Designing a small binder for a DUF6292 domain protein

The binder covers a face of beta strands and nearby loops, where nonpolar side chains lie among charged ones. The target is a DUF6292 domain-containing protein from Actinoplanes, and the 65-residue binder meets it with two helices.

Target sequence: MRTWSAGTAAHWCYLRAVAEAFEAAGMPVADWRADPGPPRDGWIPFDRSRASIVVWDHDQAGLGWSEIAGWYLLLINSPGRRVTIPLPVPLVAAPPTVIAAVAVRVGPAPSAIRSPGSSGHRDLPDADAGPGTPELERALSRYG

Starting binder: MEPELSREDQMFIFFVLVDFRRLARERGGPRAPLREAVRQIEAYFAGEPELFEAALRRFLAEIRQ

Modelled complex:
């Protein structure tokens, strides 16, 4: 079920932009959601049925983001093994920056890491803002 | 008293839910995808039966919506 609040959509647009960039880069996503928190967070599961995910030796894989913890990768195998890998990227990293960090872990996407001319967000800067700051709100708003 | 699922646990449950819905749609029914989802949840919470029960209740509540 997708859930979001009409009054707190700023990180929803950011997460959507990242999810769309992953899709365009050949790392298909299954869904995404943004939750109003606090802390504001969200999740982007990768689509296990499409070929770009098949090279990952995991039952489930996807991204998490929170305004407190930043970006992280969740990788899960049966039985009981789970790994949460913080990504070394800014809190409001540009979508290509997030894709590149994932590619370091799992190899390059089948297509180019950046999609030429397809994303209006590819040139937005990385932003390393702290939780609860006006800088965070400005960085997230650039995606709305 | 119900044990607290972490946000990472909730993220996992969401991943399983998304996968369940896709597979149930593709296979024309929920029975085999449900078995697969329950197996993944059980494996994820191996050795933690109270968390497994809480996660399973949450997952089943979500699919009934």
């Amino acid at each position: 079920m997708r859930t979001w609040s009409a009054g707190t959509a700023a990180h929803w647009c950011y997460l959507r932009a990242v999810a769309e960039a992953f899709e365009a880069a050949g790392m298909p996503v299954a869904d995404w959601r943004a939750d109003p928190g606090p802390p504001r967070d969200g999740w982007i599961p990768f689509d296990r049925s499409r070929a770009s995910i098949v090279v990952w030796d995991h039952d489930q894989a996807g991204l998490g983001w929170s305004e407190i913890a930043g970006w992280y990768l969740l990788l899960i195998n049966s039985p009981g093994r789970r790994v949460t890998i913080p990504l070394p990227v800014p809190l409001v990293a540009a979508p290509p920056t997030v894709i590149a960090a994932v590619a370091v872990r799992v190899g390059p996407a089948p297509s180019a890491i950046r999609s030429p001319g397809s994303s209006g967000h590819r040139d937005l800067p990385d932003a390393d803002a702290g939780p609860g700051t006006p800088e965070l709100e400005r960085a997230l708003s650039r995606y709305g | 008293m119900e044990p607290e699922l972490s946000r990472e646990d909730q993220m996992f449950i969401f991943f399983v839910l998304v996968d369940f819905r896709r597979l149930a749609r593709e296979r024309g029914g929920p029975r085999a995808p449900l078995r697969e989802a329950v197996r993944q949840i059980e494996a994820y919470f191996a050795g933690e039966p109270e968390l497994f029960e809480a996660a399973l209740r949450r997952f089943l509540a979500e699919i009934r919506q």

Every structure and outcome here is computed, and none comes from an experiment. Each trial mutates the best design so far and is compared with it. Mutations are always in the binder, and the residues they contact belong to the target.

The first trial changes E to L at position 8, F to V at 12, A to D at 43 and Y to S at 44. E8 grazes target T84, F12 meets I76, A43 meets P79 and G80, and Y44 covers I76 and R82. How does predicted affinity compare? It is far higher, and all four mutations carry forward. L8 lies against target L74, R82 and T84, while V12 touches I76 and R82. D43 stays on P79, and S44 makes a backbone hydrogen bond to R82. Leucine plausibly fills an underused nonpolar patch, though no mutation is isolated.

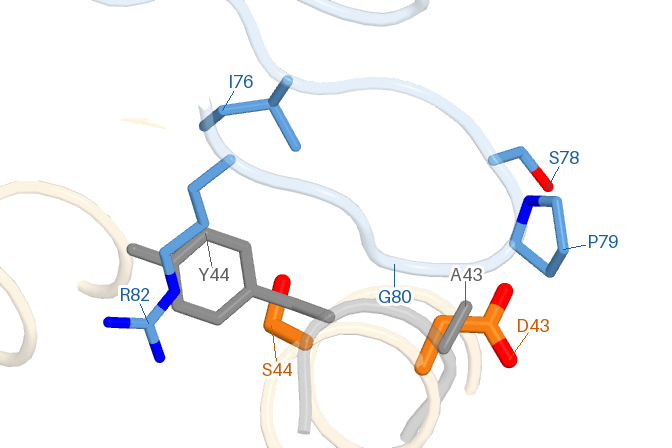
Y to S at 44 and A to D at 43 near target I76, P79, G80 and R82, with old side chains gray, new ones orange and target residues blue. Each close-up shows one of several predicted models, with close polar atoms joined by dashes; the discussion ignores those that don't recur across predictions.

Binder S44 bonds to target R82, and A46, in a loop, has no lasting contact. What do S to Y at position 44 and A to P at 46 do to modelled binding? They enhance it, and both are kept. Y44 rests on target D59 and I76, and P46 on G80. The restored ring probably covers surface that serine leaves open, but proline may contribute.

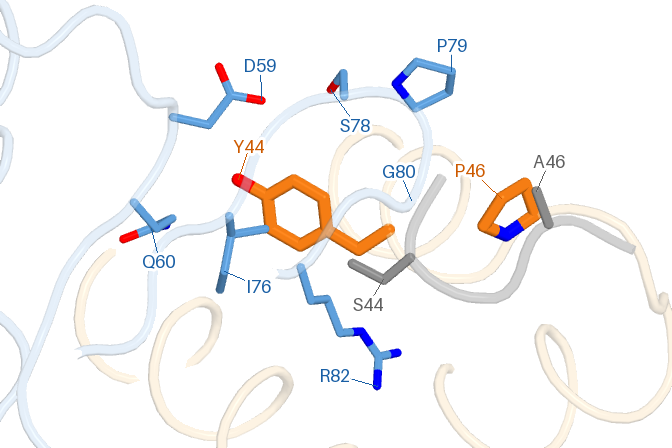
S to Y at 44 and A to P at 46 near target D59, I76 and G80.

Take R to I at position 7, F to Y at both 14 and 15, and Q to G at 40. In the first helix, R7 forms salt bridges with target D35 and D41, F14 covers R33, W43 and P45, and F15 sits among P45, Q60, A61, G62 and L74. Q40, in the second, skims R48 and Q60. True or false: this variant is predicted to bind better? False, it does far worse. With no reliable placement on the target, lost salt bridges and buried hydroxyls are only possible causes.

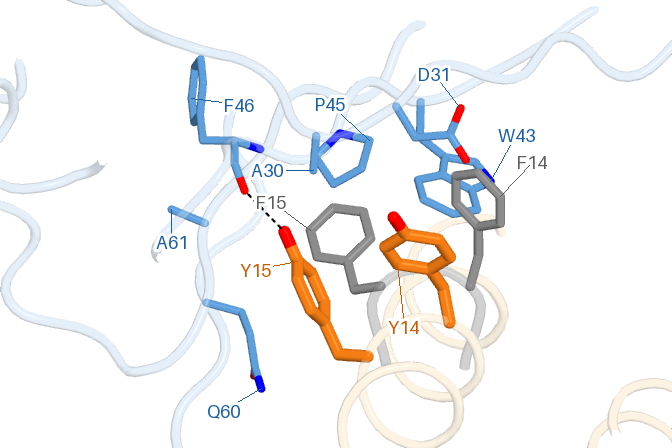
F to Y at 14 and 15 near target W43, P45, Q60 and A61.

Binder D9 forms a salt bridge with target R82, and V12 touches I76 and R82. Is predicted binding worse with D to Q at position 9 and V to E at 12? Yes, it is worse. Q9 finds no stable partner, E12 takes over the bridge, and binder L8 loses R82. Moving the charge beside nonpolar I76 may cost more than the new pairing returns.

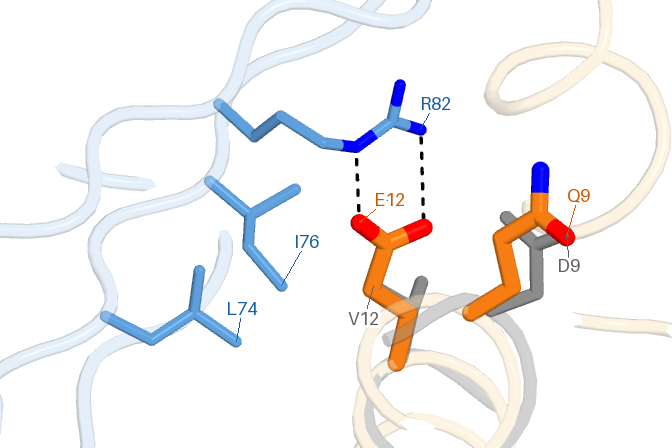
V to E at 12 and D to Q at 9 near target L74, I76 and R82.

Imagine R to E at position 7, which pairs with target D35 and D41 and leans on W43, plus F to Y at 45, which brushes R82. How does computed affinity compare? It is far lower. Y45 settles against R82, but E7, despite a hydrogen bond to Y72, puts negative charge near D41. Replacing attraction with repulsion is the likely cause.

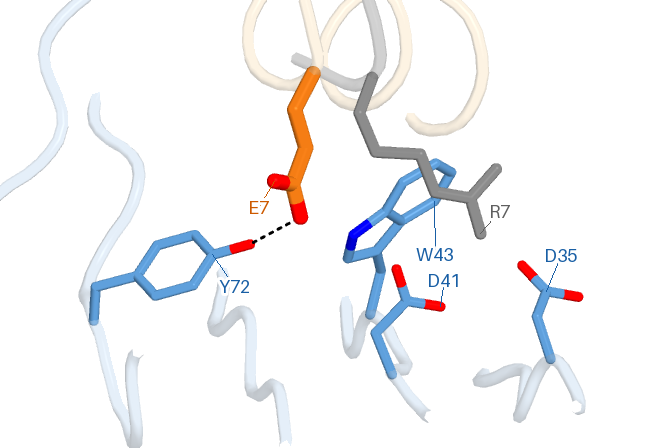
R to E at 7 near target D35, D41, W43 and Y72.

Binder L8 covers target L74, R82 and T84, and P46 touches G80. What do L to A at position 8 and P to A at 46 do to predicted binding? They impair it greatly. A8 holds no lasting contact, and A46 only skims P79 and G80. Alanine seems too short to replace leucine's packing, which is the larger visible loss.

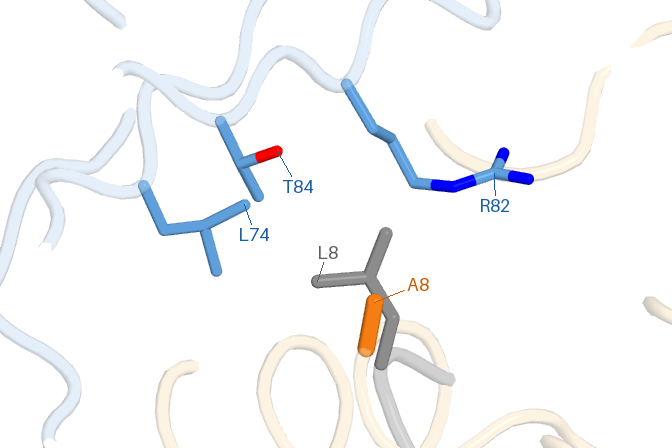
L to A at 8 near target L74, R82 and T84.

Consider L to E at position 8, on that same patch, with F to E at 45, at the edge of target R82. True or false: predicted binding improves? False, it falls sharply. The binder shifts, E8 forms a salt bridge with R82, and E45 has no stable partner. Binder D9 loses its own bridge, and V12 leaves I76. A charge pair apparently makes a poor substitute for nonpolar packing here.

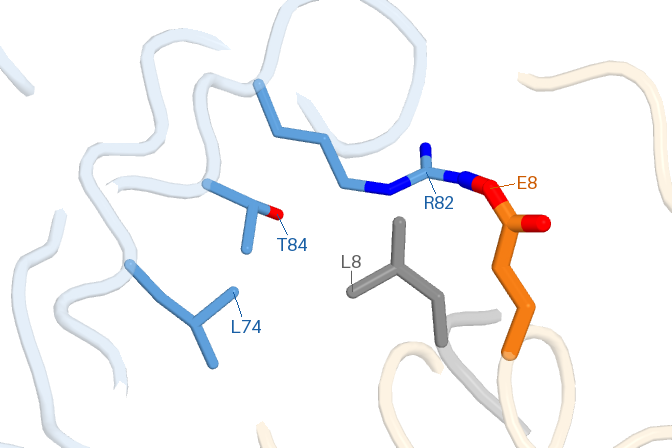
L to E at 8 near target L74, R82 and T84.

This trial changes F to L at position 15, R to L at 22, Q to E at 40 and D to L at 43. F15 nestles between target P45 and L74, R22 pairs with D47, Q40 skims R48 and Q60, and D43 shares a backbone hydrogen bond with G80. Is modelled binding worse? Yes, far worse. No dependable bound structure emerges, so the lost ring and lost salt bridge remain suspects only.

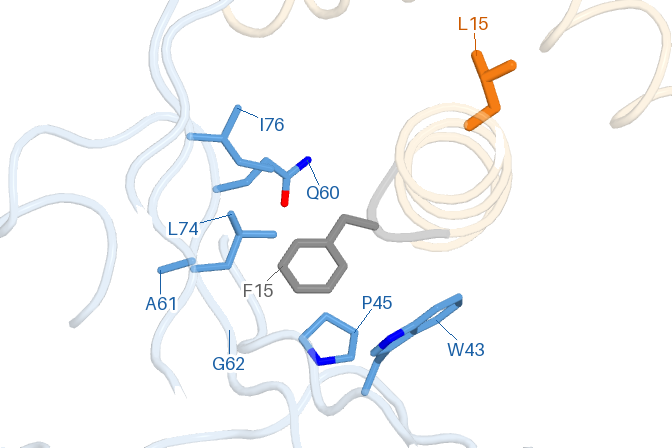
F to L at 15, laid onto the earlier design's pose, near target P45, Q60, A61, G62 and L74.

Picture D to Y at position 9, the partner of target R82, and F to L at 14, which covers R33, W43 and P45. How does expected affinity compare? It is much lower. The binder's placement is uncertain, but giving up both a salt bridge and a ring beside tryptophan could explain the drop.

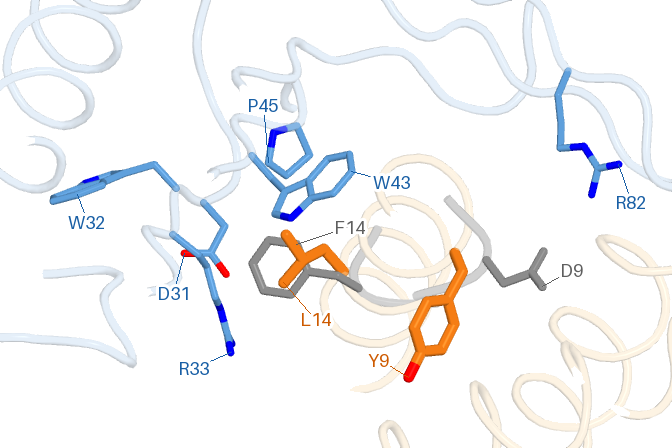
F to L at 14 and D to Y at 9 near target R33, W43, P45 and R82.

Binder V16 grazes target Q60, and V18 rests on A30, D31 and P45. What does V to K at both positions do to computed binding? It weakens it greatly. K16 still only grazes Q60. K18 gains a salt bridge with D31 but leaves A30 and P45, and binder D19 loses its bridge to R48. A long, charged side chain may fit poorly here and disturb its neighbors.

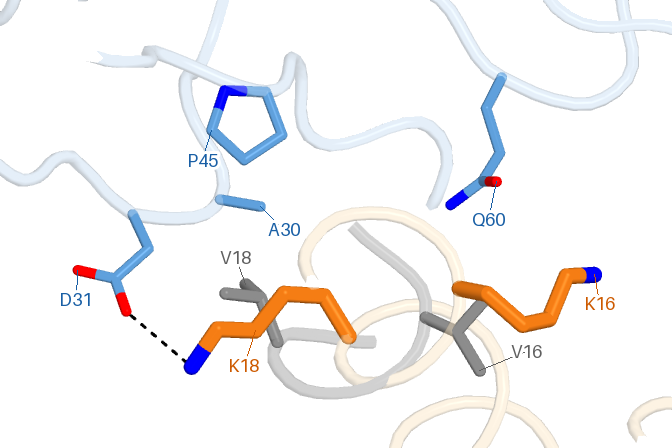
V to K at 18 and 16 near target A30, D31, P45 and Q60.

Take L to A at position 8, which covers target L74, R82 and T84, with Y to F at 44, which meets D59 and I76. True or false: the variant is predicted to outperform the best design so far? False, it falls far short. A8 hardly reaches L74 and T84, and F44 keeps I76 but loses D59. A second drop with A8 points to leucine's importance, though the missing hydroxyl may also matter.

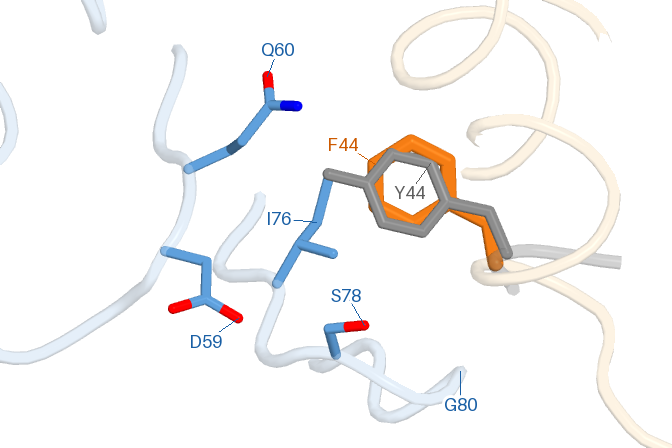
Y to F at 44 near target D59, Q60 and I76.

Binder V18 sits on target A30, D31 and P45, and P46 on G80. Is predicted binding worse with V to A at position 18 and P to A at 46? No, it is better, and both mutations carry forward. Each alanine makes only faint contact, while binder F14 gains target D31 and W32, and D43 gains S78. A smaller residue at 18 may let the nearby ring settle closer. The result also suggests that A46 was not the main problem when paired with A8.

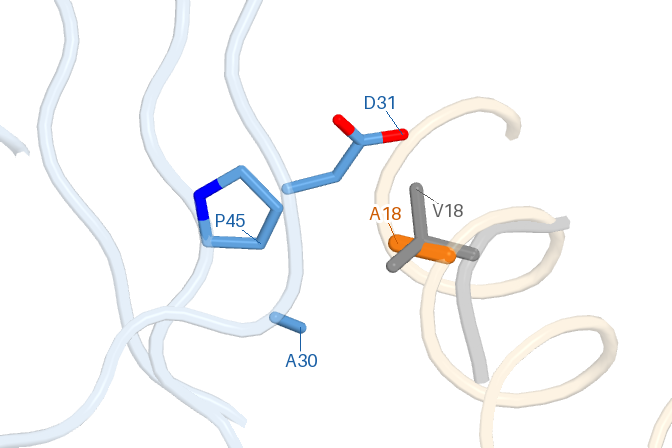
V to A at 18 near target A30, D31 and P45.

Imagine F to W at position 15, among target P45, Q60, A61, G62 and L74, and D to N at 43, which touches P79 and hydrogen bonds with S78 and G80. How does modelled affinity compare? It is far lower, and no trustworthy complex forms. Tryptophan may be too bulky for the site, although the change at 43 could contribute.

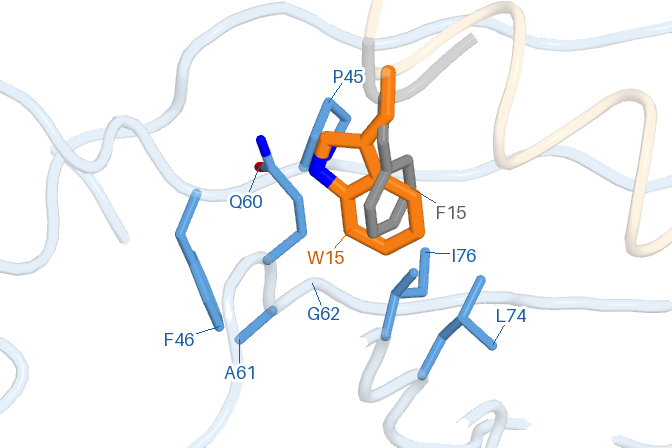
F to W at 15 near target P45, Q60, A61, G62 and L74.

This trial changes L to E at position 8, M to F at 11, D to R at 19 and D to E at 43. L8 covers target L74, R82 and T84, M11 meets W43, Y72 and L74, D19 pairs with R48, and D43 holds the S78 to G80 loop. What happens to predicted binding? It suffers badly, with no reliable placement. Glutamate again displaces leucine, and arginine at 19 could repel R48, but the causes cannot be separated.

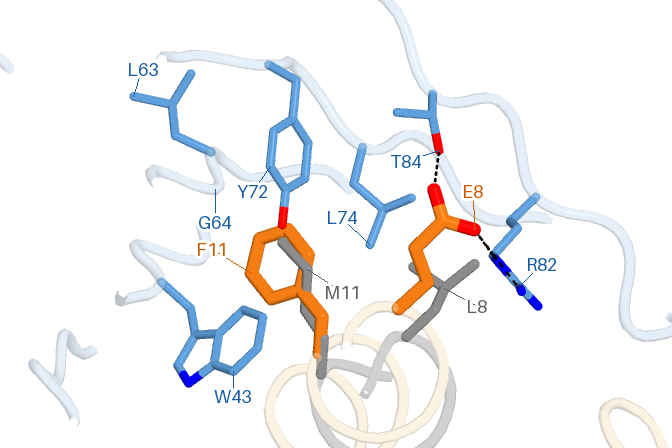
M to F at 11 and L to E at 8 near target W43, Y72, L74, R82 and T84.

Consider L to I at position 8, V to A at 12, F to E at 15 and R to P at 22. The first three line the target's L74 and I76 patch, while R22 bonds to D47 and S49. True or false: computed binding improves? False, it is far poorer, and the bound arrangement is unresolved. Glutamate may be costly to bury, and proline may break the helix.

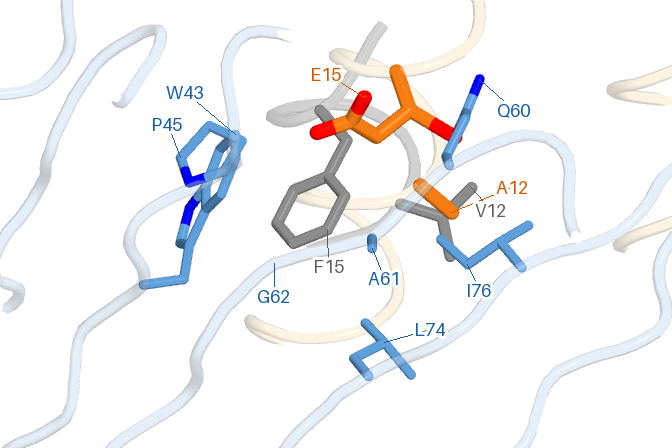
F to E at 15 and V to A at 12 near target P45, A61, L74 and I76.

Take R to L at position 7, D to N at 9, V to I at 12 and F to S at 14. R7 pairs with target D35 and D41, D9 with R82, V12 touches I76 and R82, and F14 spans D31 to R33, W43 and P45. Is expected binding worse? Yes, by a wide margin. No convincing complex appears, plausibly because salt bridges and aromatic packing vanish together.

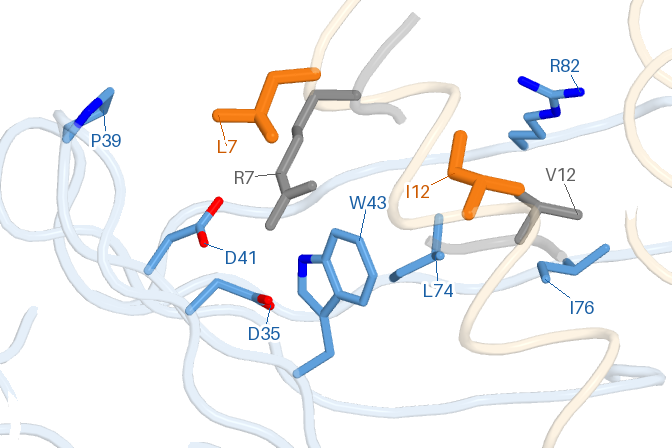
R to L at 7 and V to I at 12, laid onto the earlier design's pose, near target D35, D41, I76 and R82.

Picture F to M at position 15, among target P45, Q60, A61, G62 and L74, with Q to I at 40, which skims R48, D59 and Q60. How does predicted affinity compare? It is far lower. M15 keeps most of those neighbors, trading G62 for I76, and I40 has no lasting contact. Binder E36 loses its salt bridge to R48. A flexible chain may fill the site less well than a flat ring, though the contacts do not clearly explain so large a drop.

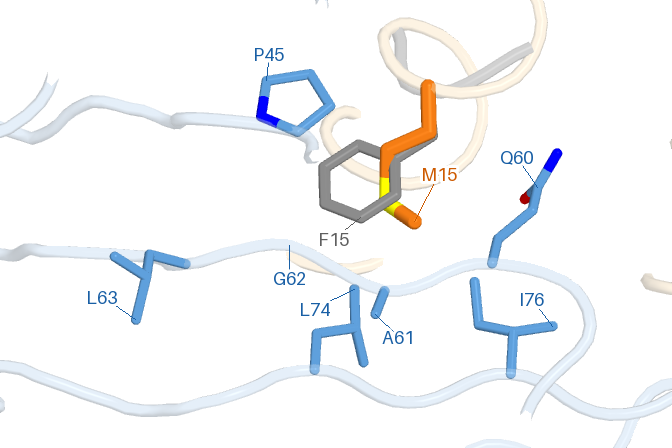
F to M at 15 near target P45, G62, L74 and I76.

The best design overall comes from the trial that put alanine at 18 and 46. It is predicted to bind far better than the start, with a confidently modelled interface, and differs from it by L8, V12, A18 and D43.

Final binder: MEPELSRLDQMVIFFVLADFRRLARERGGPRAPLREAVRQIEDYFAGEPELFEAALRRFLAEIRQ

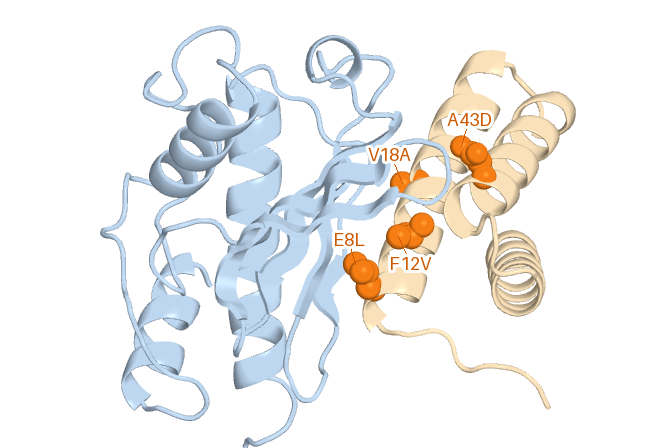
The final complex, with the target pale blue, the binder pale orange and side chains that differ from the start as orange spheres.

The predictions favor a nonpolar face on the binder's first helix: L8 on target L74 and T84, M11 by W43 and Y72, V12 on I76, F14 over W43 and P45, and F15 against A61 and G62, with a small residue at 18. Around it they favor complementary charges, with binder R7 facing D35 and D41, D9 facing R82, D19 facing R48, and R22 facing D47. On the second helix, they favor D43 beside the target's S78 to G80 loop and Y44 on D59 and I76.

They disfavor shrinking or charging position 8, replacing either phenylalanine, putting an acid at 7, and trading packing for a salt bridge at 8, 12 or 18. Because every trial combines mutations, each preference for a single position remains an inference.